# Side-chain replacements in a minibinder against an actinomycete carrier domain

The site on this carrier domain-containing protein from Actinomycetes posed a mixed chemical problem. Leucines, methionines and a valine lay among serines and acidic side chains, so a binder had to cover a greasy surface while accommodating polar groups that are costly to take out of water.

Target sequence: MTAPEAQVDTELRPRVVEAMTEVIARLSERDGPVTEDMDMADELGLSSSLGLELLLEVEERLGVQIDVENMRTDELRTVGQLATFIASHCRPW

Starting minibinder, 91 residues: STYKEDAIPILKALIDLAKNGKDPVLKKHAQKGLDAIKEVLGLDPDASPDEVAAALPNFTRSQLRDAFRGVMDYLKSDPAAAGTKAWLAKQ

Here is the predicted structure of the unmutated complex.
Amino acid sequence: MTAPEAQVDTELRPRVVEAMTEVIARLSERDGPVTEDMDMADELGLSSSLGLELLLEVEERLGVQIDVENMRTDELRTVGQLATFIASHCRPW
Amino acid sequence: STYKEDAIPILKALIDLAKNGKDPVLKKHAQKGLDAIKEVLGLDPDASPDEVAAALPNFTRSQLRDAFRGVMDYLKSDPAAAGTKAWLAKQ
């Protein structure tokens, strides 16, 4: 294949999930756990502005640049879906 | 209901607050956020709010995210901007 599919970095993905969970809990001010199956807009109430802030904080915590140019937000609804995207579409600073 | 990463509507909301805001404290700090947008995107410091808003589609998603980061860095740095930061978080 001349253009291989993006591979999920299985070592990075757990760290992405942890960072996202911690940031979302703070930004949404919720008391309950944040789980991968939760819908970021519908269940966690993340506004567009808080969603952008989430990406910025994950990049900063993990020292990565997320490839937002290839992000299809209509296909990214849950915490886990975004975590998978980040773990397969970022590069070191 | 989908996750949204698009900075353009959020930056336009801030620019509109800078131009038309009725609360003088919110408006003042939105104007400083607008200055950050101009600086990060390399726009003319004297560009009007309308000129900045019209220019946003000419930038990549990465450049616009960097502009949003510039706005947030300012709003986080000034305790007096807390109300404007909270307003933006609802957009």
């Amino acid at each position: 294949m001349t253009a291989p599919e993006a591979q999920v970095d299985t070592e990075l993905r757990p760290r992405v999930v942890e960072a996202m969970t911690e940031v979302i809990a703070r930004l949404s001010e919720r008391d309950g756990p944040v789980t991968e199956d939760m819908d970021m807009a519908d269940e966690l109430g993340l506004s567009s502005s808080l969603g952008l802030e989430l990406l910025l904080e994950v990049e900063e915590r993990l020292g990565v640049q997320i490839d937002v140019e290839n992000m299809r937000t209509d296909e990214l609804r849950t915490v886990g879906q975004l975590a998978t995207f980040i773990a397969s579409h970022c590069r070191p600073w | 209901s989908t996750y949204k990463e698009d900075a353009i509507p959020i930056l336009k909301a801030l620019i509109d607050l800078a131009k038309n805001g009725k609360d003088p404290v919110l408006k003042k700090h939105a104007q400083k956020g607008l200055d950050a947008i101009k600086e990060v995107l390399g726009l003319d410091p004297d560009a009007s709010p309308d000129e900045v808003a019209a220019a946003l589609p000419n930038f990549t998603r990465s450049q616009l995210r960097d502009a949003f980061r510039g706005v947030m860095d300012y709003l986080k740095s000034d305790p007096a901007a807390a109300g404007t930061k909270a307003w933006l978080a609802k957009q």

Nothing was measured in the laboratory; every structure and outcome here was computed.

In the starting model, the binder's N-terminal loop set Tyr3 among target Met40, Gly51, Leu55 and Leu82. Binder helix 1 met target Ser48, Ser49 and Leu52, helix 4 covered target Leu56 and nearby glutamates, and the backbone of helix 5 hydrogen-bonded to target Ser47 and Ser49. Each candidate was made from, and compared with, the best design so far, called the incumbent. All replacements were in the binder.

## L88S

The L88S variant was dropped, being predicted to bind the target far worse. Residue 88, in helix 5, kept its backbone hydrogen bond to target Ser49, but the pose shifted and binder Tyr3 lost target Met40 and Gly51. The leucine side chain may therefore have mattered indirectly, by supporting the binder's own structure.

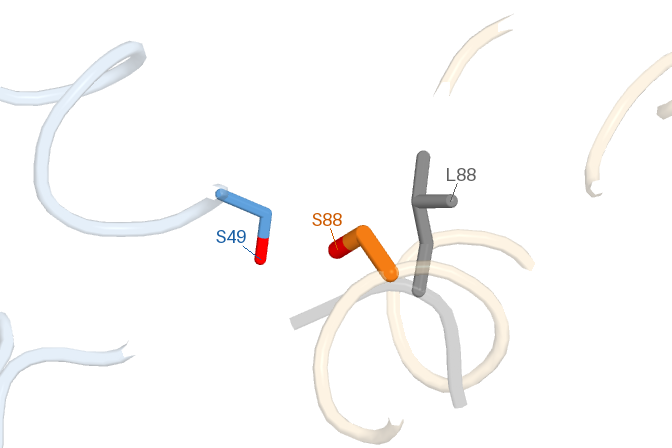
L88S beside target Ser49, with the old side chain gray, the new one orange and the target's residues blue. Here and below, any dashes link polar atoms that lie close in one sampled model; a bond that most other predictions lack is treated as absent in the text.

## E5K

With E5K, predicted affinity stayed about where it was, and the incumbent remained. In the N-terminal loop, Glu5 had lain against target Leu52, Leu55, Val68 and Met71, whereas lysine met Met71 and Thr73. The glutamate had formed no salt bridge with the target, which may be why reversing its charge mattered little.

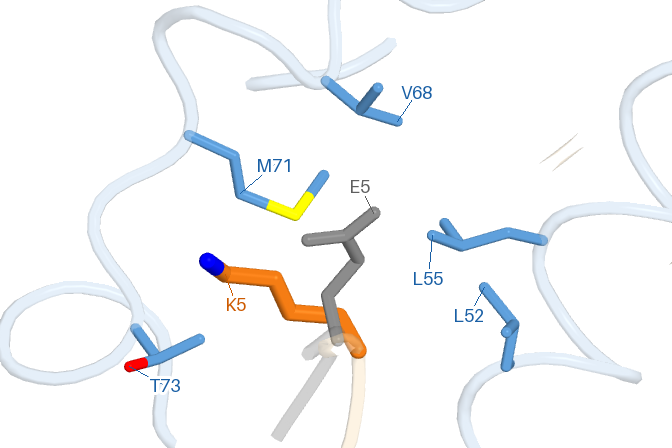
E5K with target Leu52, Leu55, Val68, Met71 and Thr73.

## R69N+Q91L

Predicted affinity following R69N+Q91L decreased sharply relative to the incumbent, and the pair was discarded. Binder Arg69, in helix 4, had covered target Leu56 and formed a salt bridge with Glu59, while the binder's terminal Gln91 only grazed target Ser47, Ser48 and Ser49. The candidate could not be placed reliably. Asparagine lacks arginine's reach and charge, a plausible cause, but neither replacement was tested alone.

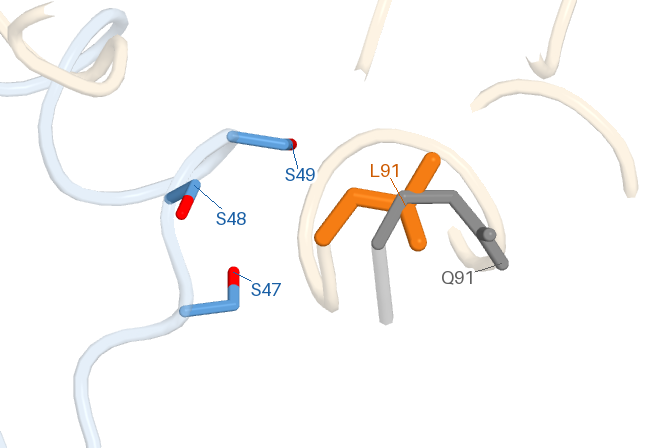
Q91L near target Ser47, Ser48 and Ser49, with the variant laid onto the earlier pose.

## L88G+K90R

Following L88G+K90R, the target was expected to be bound far worse than by the incumbent, which stood. In helix 5, Leu88 had made its backbone bond to target Ser49, and binder Lys90 had brushed target Ser47. No trustworthy pose emerged afterwards. Glycine may have loosened the helix, although arginine's share of the loss could not be separated.

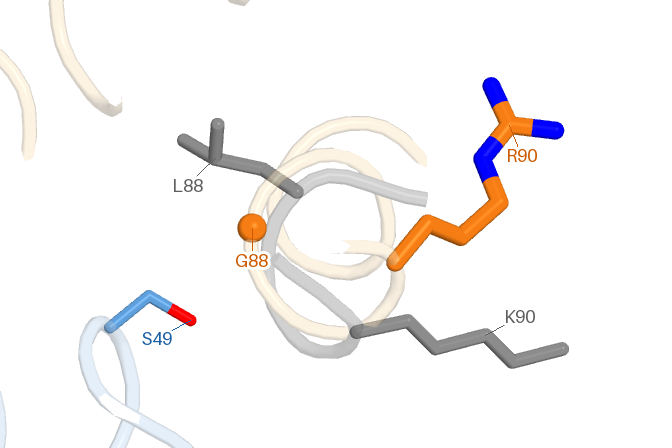
L88G and K90R with target Ser49.

## Q91E

Q91E, compared with the incumbent, was predicted to reduce affinity and was rejected. The binder's last residue went from skimming target Ser47, Ser48 and Ser49 to skimming only Ser48, and binder Lys85 gained a salt bridge with target Glu53. These contacts did not explain the loss, though extra negative charge may have been unwelcome near an acidic target.

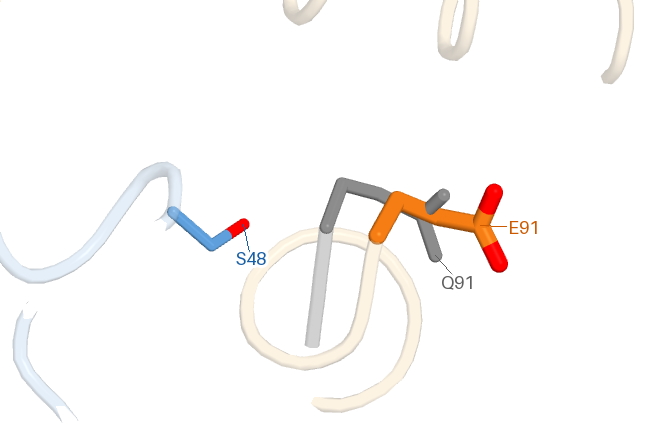
Q91E beside target Ser48.

## E5R+L88A

Introduced into the incumbent, E5R+L88A produced a loss in predicted binding and was not kept. Arg5 found no stable partner in place of the glutamate's hydrophobic neighbours, and binder Ile10 lost target Leu52. Binder Ala88 preserved the backbone bond to target Ser49. Either replacement could have been responsible.

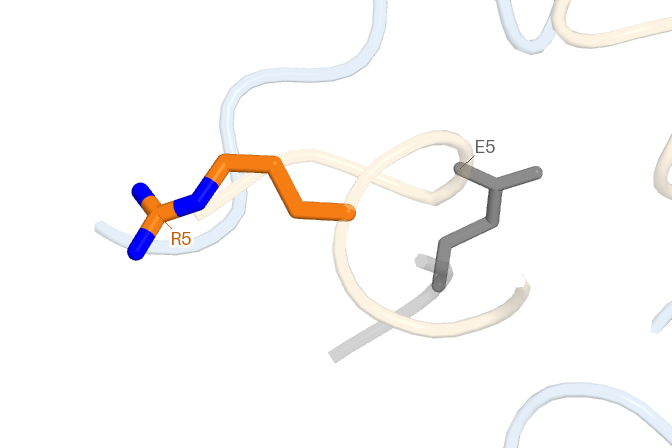
E5R, with the old binder laid onto the new pose and no target residue close enough to draw.

## I10K

The I10K variant was set aside, with weaker predicted binding. In helix 1, Ile10 had rested on target Ser48, Ser49 and Leu52. Lysine kept the latter two and hydrogen-bonded to Ser49, but the pose moved, and binder Tyr3 lost target Met40 and Gly51. A long, charged side chain apparently suited this patch less than a compact apolar one, despite the added bond.

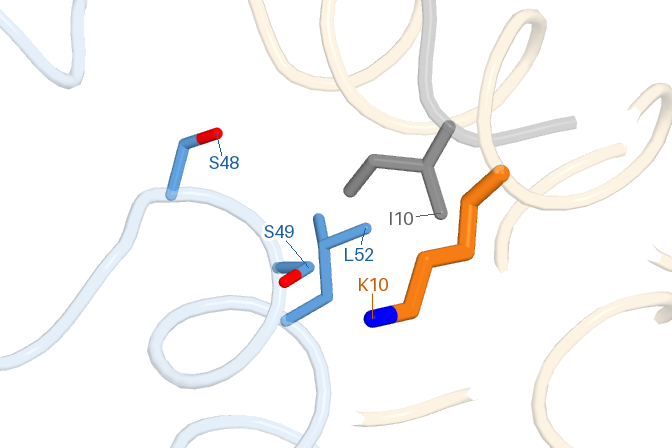
I10K with target Ser48, Ser49 and Leu52.

## Y3F+I10V

With Y3F+I10V, predicted affinity rose, and this candidate became the incumbent. Phe3 gave up tyrosine's hydrogen bond to the backbone of target Gly51, but stayed in the same pocket, kept its backbone bond to target Leu76 and now packed against that residue too. Val10 retained isoleucine's partners, and binder Ala7 reached target Leu52.

The largely apolar pocket may have preferred a ring without a hydroxyl, or the smaller valine may have let helix 1 settle closer. The credit belonged to the pair.

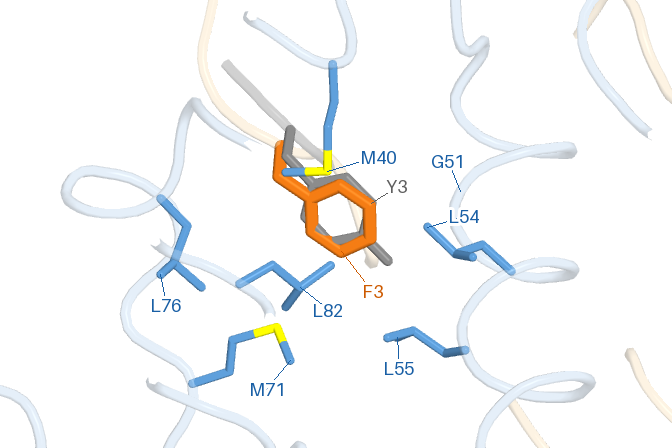
Y3F among target Met40, Gly51, Leu55, Leu76 and Leu82.

## L88A

Computed affinity following L88A decreased against the new incumbent, so leucine stayed. The backbone bond to target Ser49 again survived, yet binder Phe3 traded target Met40 and Gly51 for Leu52, and binder Ser1 moved toward target Thr73. Because alanine favors helices, this suggested that leucine's bulk mattered beyond its helix-forming tendency.

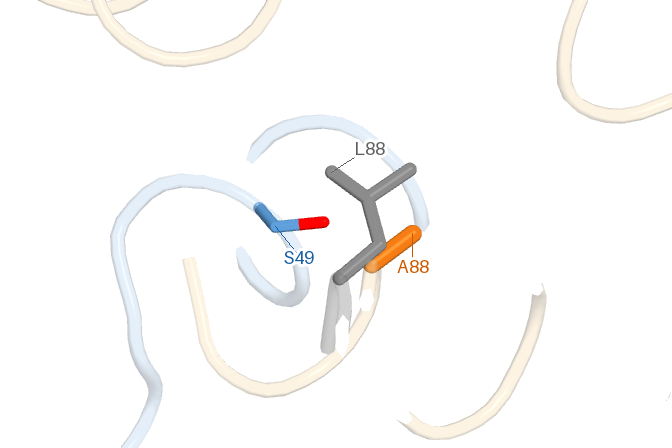
L88A beside target Ser49.

## R65V

Following R65V, the target was predicted to be bound better than by the incumbent, and the replacement was carried forward. In helix 4, Arg65 had lain across target Leu56 and Val68 and formed a salt bridge with Glu59. Valine made only glancing contact with target Leu52, Leu56 and Val68, and binder Lys4 lost target Ser48.

The contacts alone did not explain the gain. Perhaps confining and partly dehydrating an arginine over apolar surface had cost more than its bridge returned, particularly as binder Arg69 also paired with target Glu59.

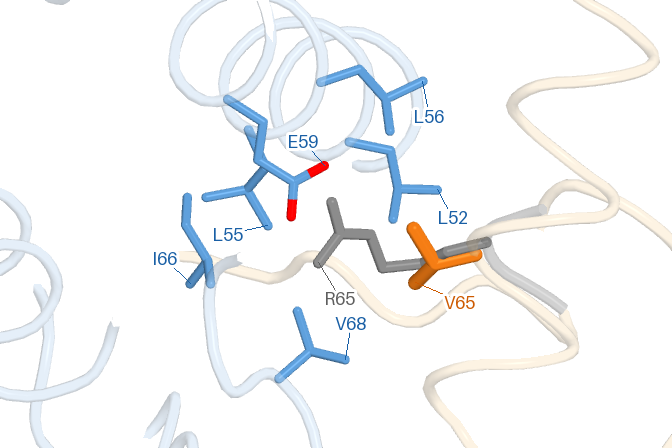
R65V with target Leu52, Leu55, Leu56, Glu59, Ile66 and Val68.

## S62L

S62L was predicted to preserve the incumbent's affinity and was not adopted. In helix 4, Ser62 had hydrogen-bonded to target Glu69 through both backbone and side chain. Leucine kept the backbone bond and leaned on target Val68, as binder Val65 now did. The new apolar contact may have offset the lost hydroxyl bond.

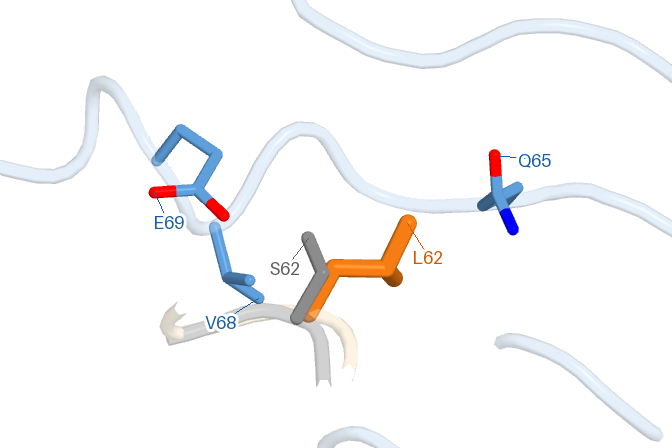
S62L with target Gln65, Val68 and Glu69.

## S1Q+S62D

Introduced into the incumbent, S1Q+S62D produced a large loss in modelled binding and was discarded. Gln1 exchanged serine's hydrogen bonds to target Asp42 for a backbone bond with Thr73, and binder Phe3 lost target Leu82. Asp62 kept the backbone bond to target Glu69 but brought like charges together. Both repulsion and the rearranged loop could have contributed.

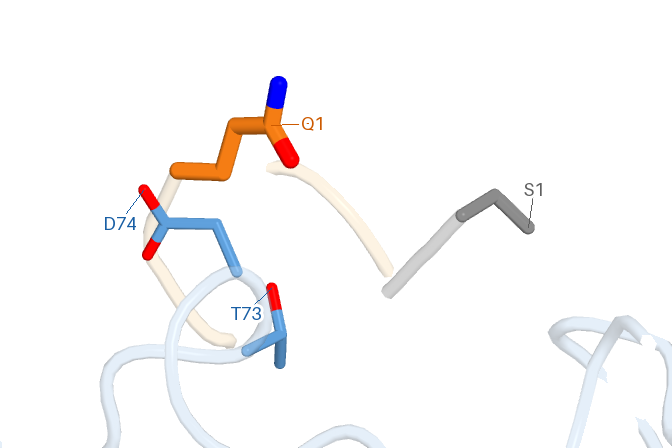
S1Q near target Thr73 and Asp74, with the old binder laid onto the new pose.

## D6Y

The D6Y variant was predicted to bind worse and was dropped. In the N-terminal loop, Asp6 had scarcely reached target Ser48 and Leu52. Tyrosine settled against target Thr73, but binder Ser1 lost target Asp42 and binder Thr2 lost target Asp74. Accommodating the ring seemed to cost the loop its existing attachments.

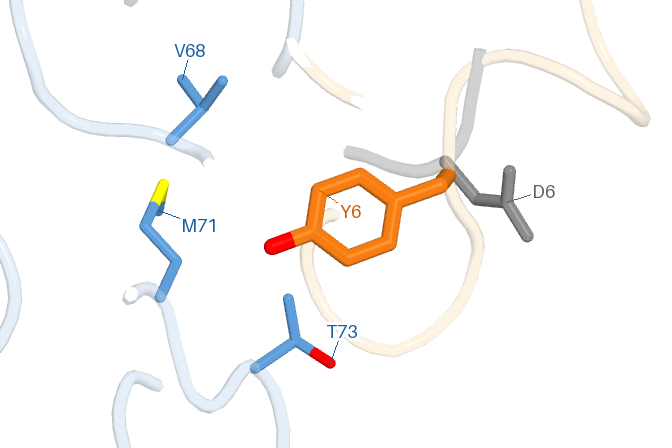
D6Y with target Val68, Met71 and Thr73.

## V10E+K90S

With V10E+K90S, predicted affinity fell steeply, and the incumbent stood. Glu10 met target Ser48, Ser49 and Leu52 just as valine had, and binder residue 90 remained marginal at target Ser47. Farther away, binder Phe3 lost its backbone bond to target Leu76. Partial burial of a carboxylate was a likely penalty, consistent with I10K, but K90S could not be excluded.

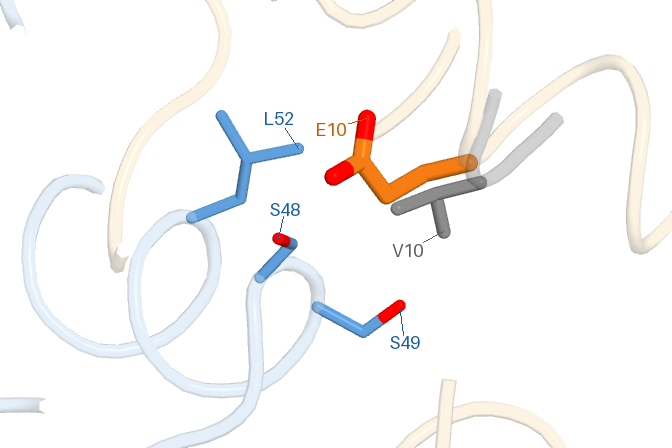
V10E against target Ser48, Ser49 and Leu52.

## S1Y

Modelled affinity following S1Y decreased relative to the incumbent, so serine was retained. Tyrosine lay against target Ala41 and Ser48 instead of hydrogen-bonding to Asp42, while binder Glu5 lost target Leu52 and Leu55. A small hydrogen-bond donor appeared to locate the chain's end better than a bulky ring did.

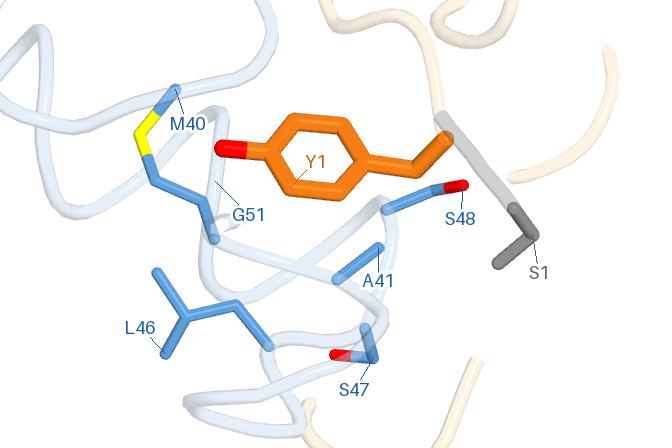
S1Y near target Met40, Ala41, Ser47 and Ser48, with the old binder laid onto the new pose.

## F3Y+F68H

Following F3Y+F68H, the target was expected to be bound far worse, and neither replacement was kept. Tyr3 left the pocket that phenylalanine had filled and only brushed target Ser48. In helix 4, Phe68 had spanned target Ser49, Leu52 and Leu56, whereas the more polar histidine held only Leu52. Tyrosine had occupied the pocket in the starting design, which cast suspicion on histidine or the combination without settling the matter.

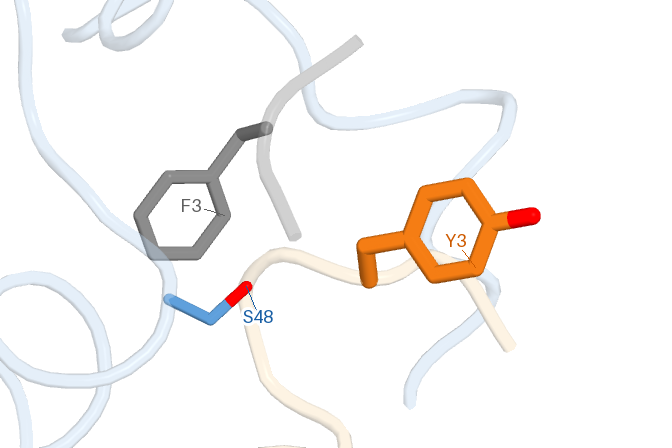
F3Y near target Ser48, with the old binder laid onto the new pose.

## E5W

E5W was predicted to leave affinity about unchanged, and the incumbent remained. Glu5 had touched target Leu52, Leu55, Met71 and Thr73. Tryptophan reached into the pocket of target Met40, Gly51 and Leu82 and hydrogen-bonded to the Leu76 backbone. Binder Phe3 lost its hold on target Leu76 and Leu82 and picked up Ala41, Leu46 and Ser47. One aromatic group apparently took over from another for no net benefit.

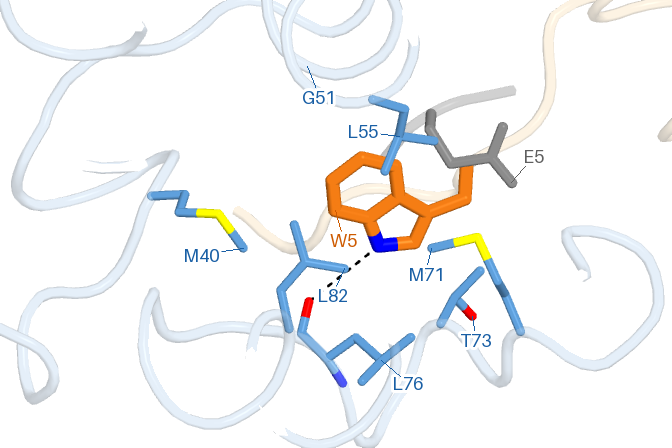
E5W among target Met40, Gly51, Leu55, Met71, Thr73, Leu76 and Leu82.

## The final design: Y3F+I10V+R65V

The best design overall carried Y3F+I10V+R65V. It was predicted to bind far better than the start, with a confidently modelled interface.

Final sequence: STFKEDAIPVLKALIDLAKNGKDPVLKKHAQKGLDAIKEVLGLDPDASPDEVAAALPNFTRSQLVDAFRGVMDYLKSDPAAAGTKAWLAKQ

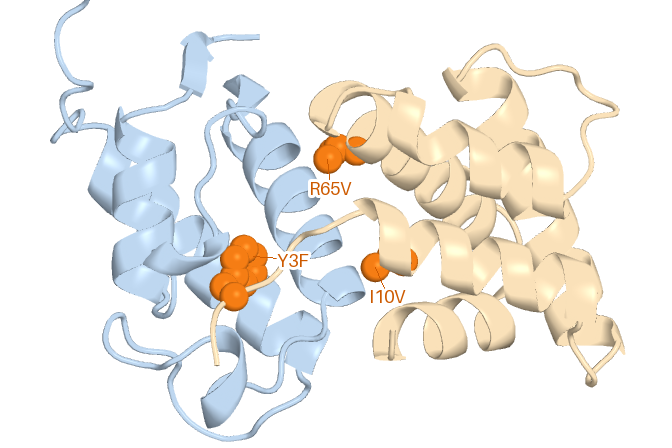
The final complex, with the target pale blue, the binder pale orange and the side chains changed by Y3F+I10V+R65V as orange spheres.

## What this target wants from a binder

The predictions favored an aromatic ring in the pocket of target Met40, Gly51 and Leu82, supplied by binder Phe3 along with a backbone bond to target Leu76. They also favored a small serine at binder position 1, facing target Asp42, and a compact apolar residue at position 10, over target Leu52. In helix 4, valine was preferred to arginine at position 65. In helix 5, leucine was preferred to smaller residues at position 88, even though its bond to the target came from the backbone.

Binder Phe68 covered target Leu52 and Leu56, and binder Arg69 paired with target Glu59, though both were replaced only in paired edits. Binder Arg61 bonded to the backbone of target Val68 and Met71, and binder Lys76 paired with target Glu57, but neither was varied. There was latitude at binder position 5, for lysine or tryptophan, and at position 62, for leucine.

The predictions argued against bulky rings at binder positions 1 and 6, charge at 10, a smaller residue at 88 and an acid at 91, and less certainly against an acid at 62 or histidine at 68. Added contacts were a poor guide by themselves, since several candidates gained local interactions while disturbing the N-terminal loop and were predicted to bind no better.